Designing a minibinder against an EscG/YscG/SsaH family co-chaperone

The target is an EscG/YscG/SsaH family type III secretion system needle protein co-chaperone from Burkholderiaceae.

Target sequence: MTQIDRASRCLLIQAAFAAVNHRLKPQIEAMIVILPSLIDDERDRELCRAVLLYGLERNIEALSHIGERQDPEARAVRVLITGGHAGDVAHVANP

Starting binder: MEREEILLIIGFLILKKIFGEDAEEIIDEDEEYEEFEGLIAKRIEKKKEELKEKYEKEDEDEEKAIKESMALLASILKNIKKEEKEQ

Here is the predicted structure of the unmutated complex.
Amino acid sequence: MTQIDRASRCLLIQAAFAAVNHRLKPQIEAMIVILPSLIDDERDRELCRAVLLYGLERNIEALSHIGERQDPEARAVRVLITGGHAGDVAHVANP
Amino acid sequence: MEREEILLIIGFLILKKIFGEDAEEIIDEDEEYEEFEGLIAKRIEKKKEELKEKYEKEDEDEEKAIKESMALLASILKNIKKEEKEQ
Repeated sequence: MTQIDRASRCLLIQAAFAAVNHRLKPQIEAMIVILPSLIDDERDRELCRAVLLYGLERNIEALSHIGERQDPEARAVRVLITGGHAGDVAHVANP
Repeated sequence: MEREEILLIIGFLILKKIFGEDAEEIIDEDEEYEEFEGLIAKRIEKKKEELKEKYEKEDEDEEKAIKESMALLASILKNIKKEEKEQ
């Protein structure tokens, strides 16, 4: 049983995504640490962890947490991570 | 579509998946970023008072976790406001 009520957990996760949007790296790192206290389901937790790691520019690690999931949310996060780096085409350009 | 808009959409998708119908009542699709920050600040103060009462009745480990969570939320909100003013 979690110690934080559902509404507060939801608000904290919303704040975590806002921190990603504003590039608040120390806050993002702290959110990763407490994520198990906010989300019970492992799959949902890994999904949020991937977004937070994306905010830290740790994209390879972020992708490893969603792996090859095909659910809509994981596909969207994968697009965020890879599409957010579309301007970095060094690997795609493949010389 | 800008990064901020993509992240907002993905955030709503994830929150609706995790919290289901409860998220729909907590998170309004029309809710703006600034209104969201105001809601966070209000919830921090209210929750802080609620947890302080329980906190004095709970064990030390639970107390520390709750305190750190509330401090983290307050820090995030403060830094967002600062960045918007200074860029």

All structures and changes in binding described here are computed, not measured.

Step 1. F19I with R43A ranks lower than the starting design, which remains the template, the best design so far on which edits are made. The edits remove an aromatic ring from the binder's helix 1 and a charge from helix 3. Neither design docks convincingly, so contacts cannot explain the drop.

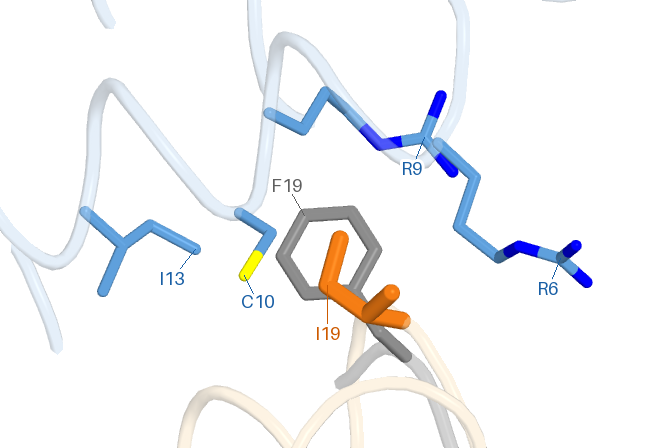
F19I near target R6, R9, C10 and I13, with the old side chain gray, the new one orange and target residues blue. These views use one predicted model apiece and draw its polar contacts as dashes; the description keeps to bonds found in a majority of the models.

Step 2. S69I with N79D leaves predicted binding about the same, and the template stays. In helix 4, I69 rests against target I4 and L12, while D79 meets target L24 and hydrogen-bonds to Q27. These plausible contacts bring no net gain.

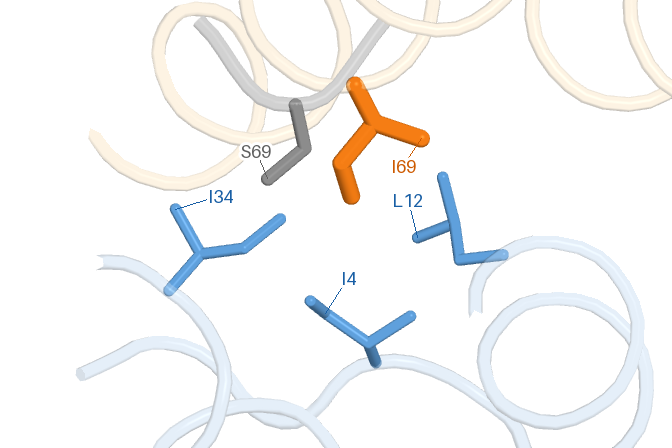
S69I with target I4, L12 and I34.

Step 3. L72T with I80W gives a poorer predicted binder and is dropped. Helix 4 takes a small polar residue and a bulky ring in place of aliphatic side chains, but without a reliable pose the cause is unclear.

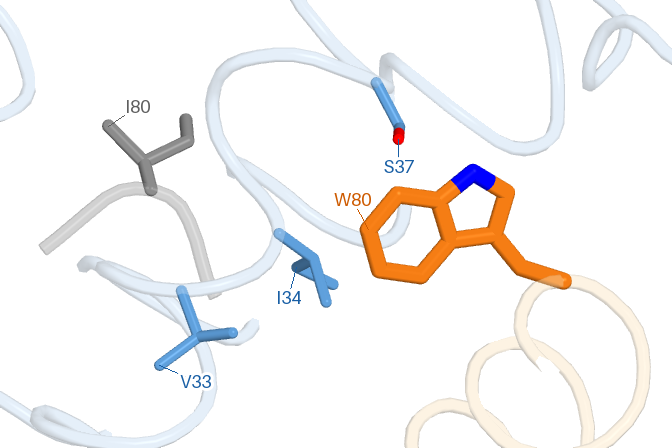
I80W near target V33, I34 and S37, with the old binder laid onto the new pose.

Step 4. I27V with E62A is predicted to be tolerated, with no gain to keep. Trimming these side chains, in a binder loop and helix 4, leaves the docking uncertain.

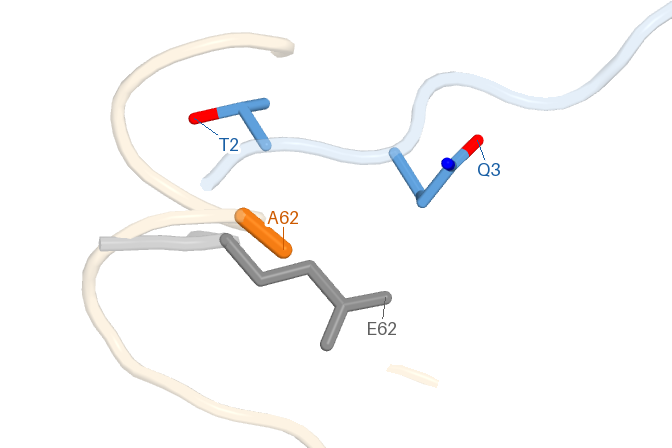
E62A near target T2 and Q3, with the old binder laid onto the new pose.

Step 5. D22E with I66E ranks about level with the template, which stands. E22 in helix 2 lies against target R6, but E66 in helix 4 comes near the like charge of target D5, so the effects may offset each other.

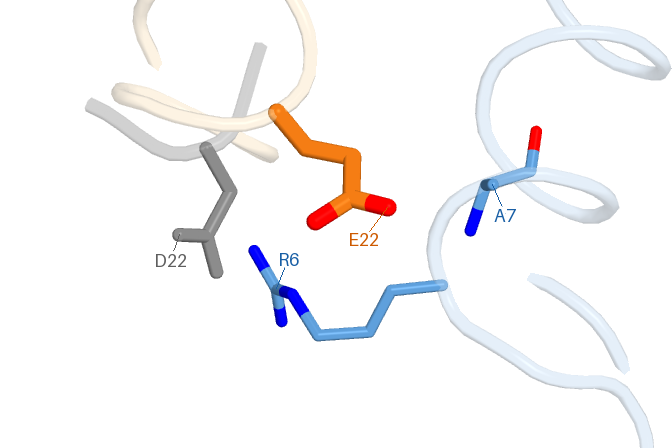
D22E with target R6 and A7.

Step 6. I66E with N79G is predicted to strengthen binding and becomes the template. The binder now has a defined pose, although E66 only grazes target Q3, I4 and D5, and G79 only grazes target L24. Such light contacts hardly explain the gain. I66E brought none alongside D22E, so N79G or the combination may matter.

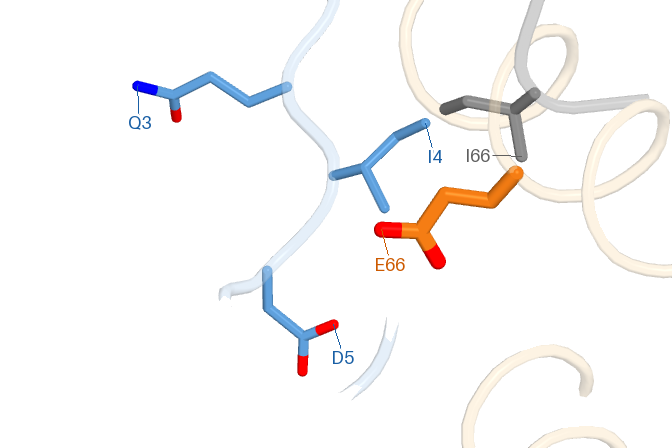
I66E with target Q3, I4 and D5.

Step 7. K47R with D61E makes little difference to predicted binding and is set aside. In helix 3, arginine preserves the lysine's salt bridge to target D5 and hydrogen bond to S8, and also reaches L11. In helix 4, E61 loses the aspartate's faint contact with target T2.

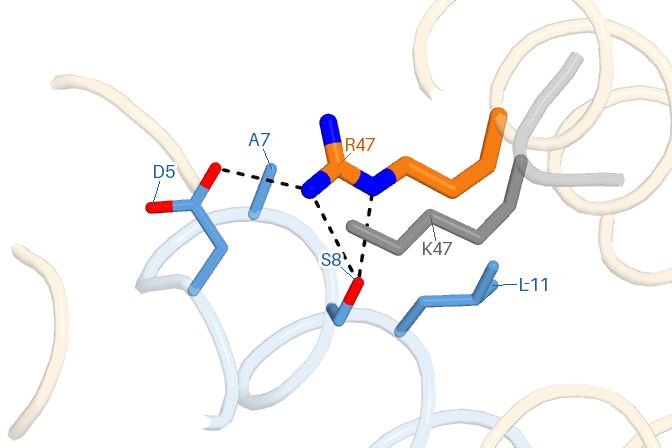
K47R with target D5, A7, S8 and L11.

Step 8. L15Y with D22A is predicted to be damaging, and the template is unchanged. Binder L15, in helix 1, lay against target I13 and Q14, and binder D22 formed a salt bridge with target R6. The variant no longer docks reliably, perhaps through crowding by the tyrosine, loss of the charge pair, or both.

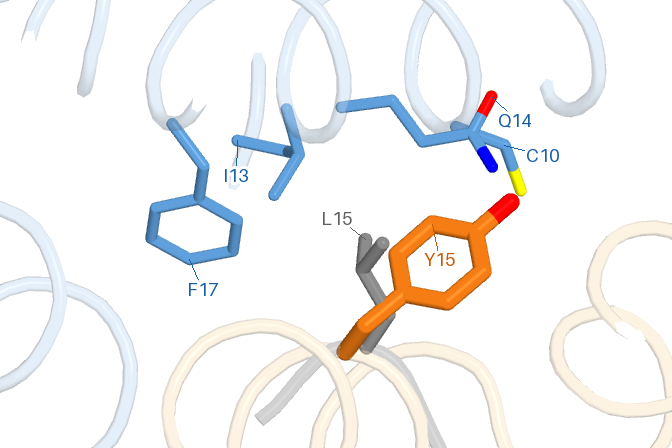
L15Y with target C10, I13, Q14 and F17.

Step 9. E4T, L72E, I76L and I80P together rank lower and are discarded, with the pose again uncertain. Binder E4 had touched target N21. Along helix 4, L72 had covered target Q27, A30 and M31, I76 had met A15, A19 and Q27, and I80 had met H22. A charge on a largely nonpolar patch and a proline within a helix are both likely liabilities.

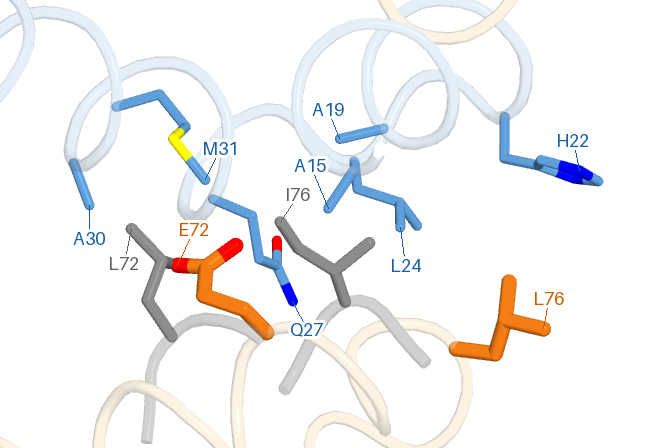
L72E and I76L near target A15, A19, Q27, A30 and M31, with the variant laid onto the earlier design's pose.

Step 10. With L15F and K47E, predicted binding is weaker, so neither is kept. No dependable pose remains. Glutamate would repel target D5, which the lysine paired with. A ring at binder position 15 has again accompanied a loss, though each time alongside a broken salt bridge.

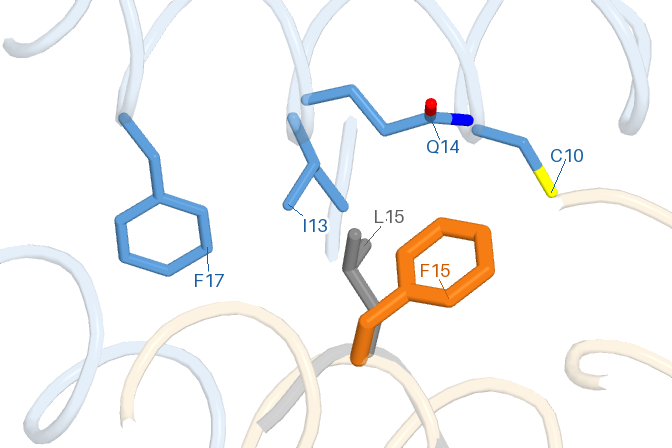
L15F with target C10, I13, Q14 and F17.

Step 11. K47R with E63V yields a better predicted binder, the new template. R47 holds target D5 and S8 as the lysine did and adds contact with A7. Binder position 63, in helix 4, makes no lasting target contact either way. Since K47R was neutral with D61E, the accompanying edit seems to matter, in a way the contacts do not reveal.

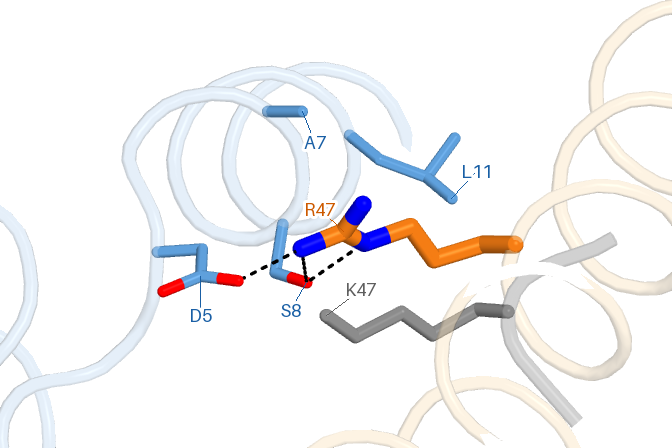
K47R with target D5, A7, S8 and L11.

Step 12. L7T, F19E, S75Q and G79L are predicted to weaken binding greatly and are rejected. In helix 1, T7 hydrogen-bonds to target N21 but gives up the leucine's contacts with V20 and L80. E19 gains a salt bridge to target R6 but loses the ring's contacts with R9 and I13. Q75 still bonds to target Q27, and L79 meets L24 and Q27. The new polar bonds apparently cannot repay the lost hydrophobic burial.

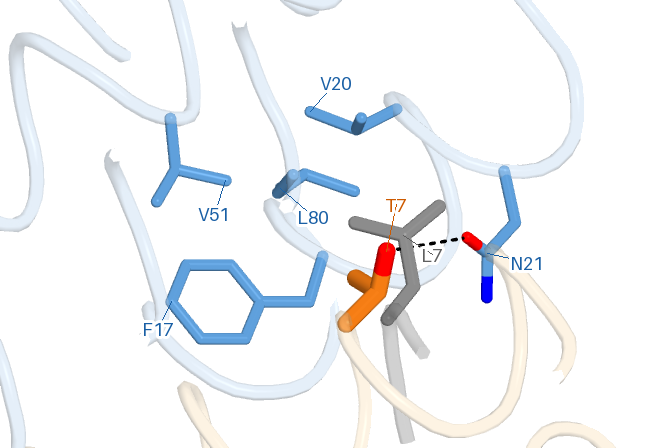
L7T with target F17, V20, N21 and L80.

Step 13. I6L, L13H, S69A and E83K rank far higher, and all enter the template. In helix 1, L6 keeps target L80 while releasing A86 and V89, and H13 settles against target V92 where leucine made only glancing contacts. A69 adds target I4 to the serine's contact with L12, suiting that nonpolar patch. K83, in helix 4, leaves the glutamate's hydrogen bond with target H22 and lies against L24. Binder E4 also gains a backbone hydrogen bond to target N21. No single edit can be credited.

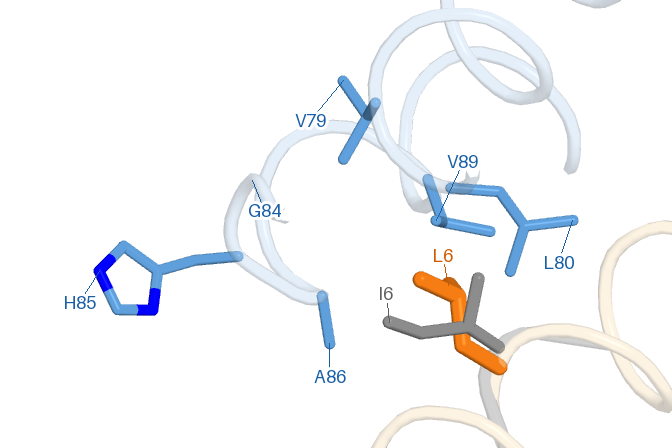
I6L with target V79, L80, A86 and V89.

Step 14. F19M with I40M makes a poorer predicted binder, and the template holds. M19 retains target C10 and gains a backbone hydrogen bond to R6, but lacks the ring's broad contact with R6, R9 and I13. In helix 3, M40 adds target A18 to Q14 and A15, while nearby binder F36 loses target F17. As in step 12, the ring's coverage seems hard to replace.

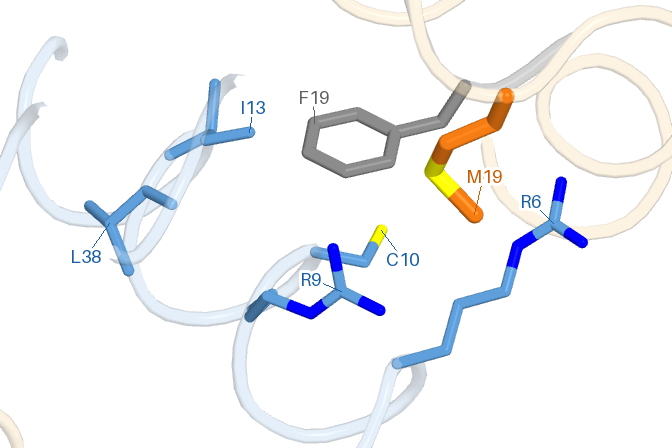
F19M with target R6, R9, C10 and I13.

Step 15. Predicted binding is much weaker with I10D and K17Y, both in helix 1, and they are abandoned. Aspartate loses the isoleucine's hold on target A76, V77 and L80, a patch with little to offer a charge. Tyrosine keeps target E73 and reaches L47 but forfeits the salt bridge to D44. Either loss could be costly.

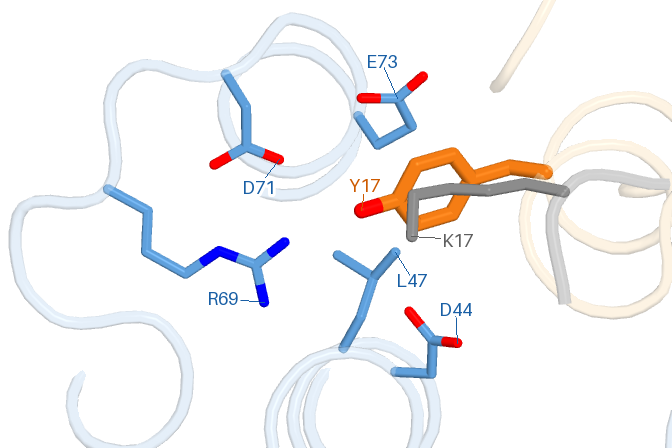
K17Y with target D44, L47 and E73.

Step 16. E62Q with E66F ranks far lower and goes no further. Binder E62 had a backbone hydrogen bond to target T2, whereas Q62 just brushes Q3. Despite the nearby charge of target D5, E66 had hydrogen-bonded to that residue's backbone and to S8, and lain against I4. Phenylalanine cannot make these side-chain bonds and finds no stable contact, which probably loosens this end of the interface.

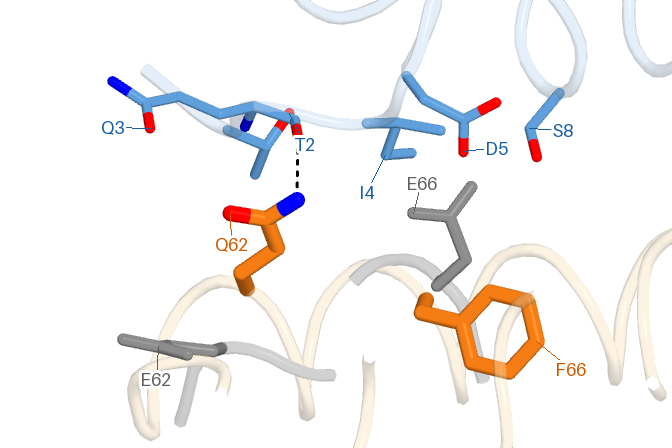
E66F and E62Q with target T2, Q3, I4, D5 and S8.

Step 17. L8H, I14V, I76L and G79I are predicted to be very damaging and are not adopted. In helix 1, H8 loses a marginal contact with target N21, and V14 keeps F17 and L47. L76 moves off target A15 and A19 toward M31, while I79 meets L24 and Q27. Binder F36 also loses target Q14 and F17, suggesting that the altered shapes unsettle the neighboring helix.

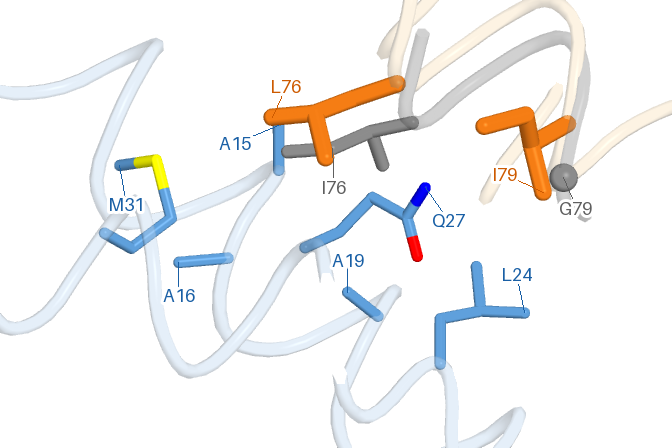
I76L and G79I with target A15, A19, L24, Q27 and M31.

Step 18. L6Y, L8F, I40R and I76V give a much poorer predicted binder, leaving the template in place. Y6 hydrogen-bonds to the backbone of target A76, and F8 still only skims N21. R40 trades target A15 for A18, the shorter V76 no longer reaches A19, and binder F36 loses target Q14. Poorer packing around these target alanines may outweigh the new bond.

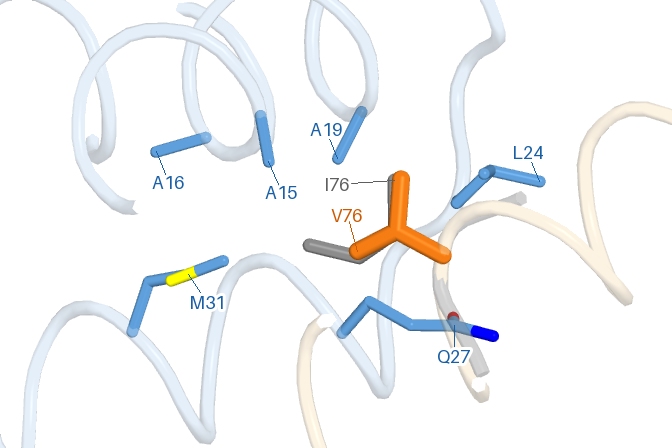
I76V with target A15, A19 and Q27.

Step 19. D22E with L51T is predicted to weaken binding sharply and is not retained. E22 keeps the salt bridge to target R6, and T51, in helix 3, loses only slight contacts with target D5 and S8. These local changes do not explain so large a drop, but binder F36 and E37 lose contacts with target Q14, F17 and A18, hinting that helix 3 shifts.

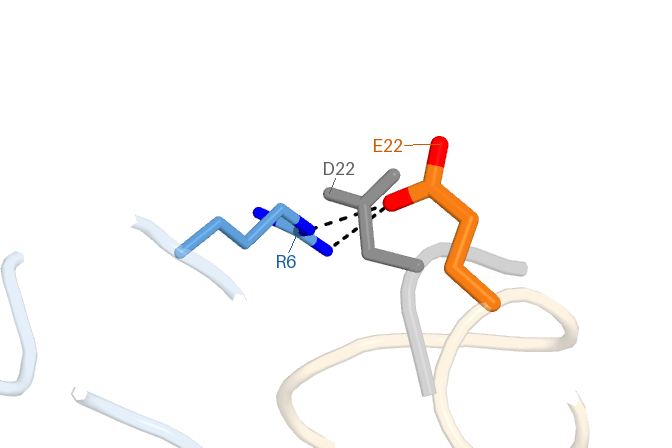
D22E with target R6.

The best design is the template from step 13, carrying I6L, L13H, K47R, E63V, I66E, S69A, N79G and E83K. It ranks far higher than the start and has a confidently predicted interface.

Final binder: MEREELLLIIGFHILKKIFGEDAEEIIDEDEEYEEFEGLIAKRIEKRKEELKEKYEKEDEDEVKAEKEAMALLASILKGIKKKEKEQ

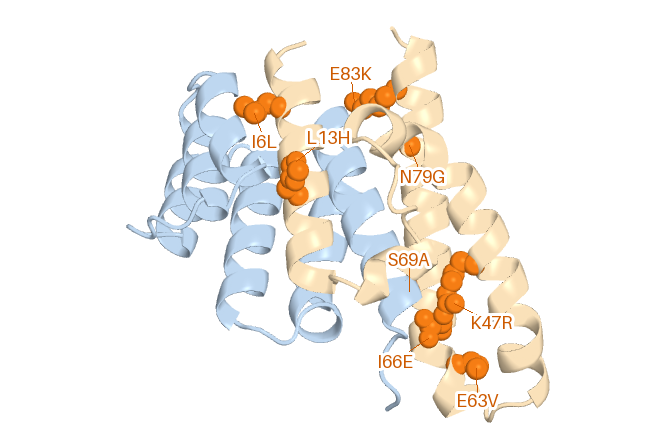
The final complex, with the target pale blue, the binder pale orange and side chains that differ from the start as orange spheres.

The predictions favor a broad hydrophobic interface, though combined edits make each position's role an inference. On binder helix 1, aliphatic L7 and I10 cover target V20, V77 and L80, while L15 and aromatic F19 cover C10 and I13. Binder F36 and I40 sit around target Q14, A15 and F17. On helix 4, small A69 meets target I4 and L12, L72 meets A30 and M31, and isoleucine at 76 reaches both A15 and A19.

The favored polar partners are binder K17 for target D44, D22 for R6, and a positive residue at 47 for D5, with E66 hydrogen-bonding to S8 and the D5 backbone. Designs rank lower when they put polar or charged residues on the hydrophobic patches, remove these charge pairs, replace the ring at 19, or place a ring at 15 or 66 or a large aliphatic residue at 79. A new hydrogen bond or salt bridge is not predicted to rescue a design that loses its packing.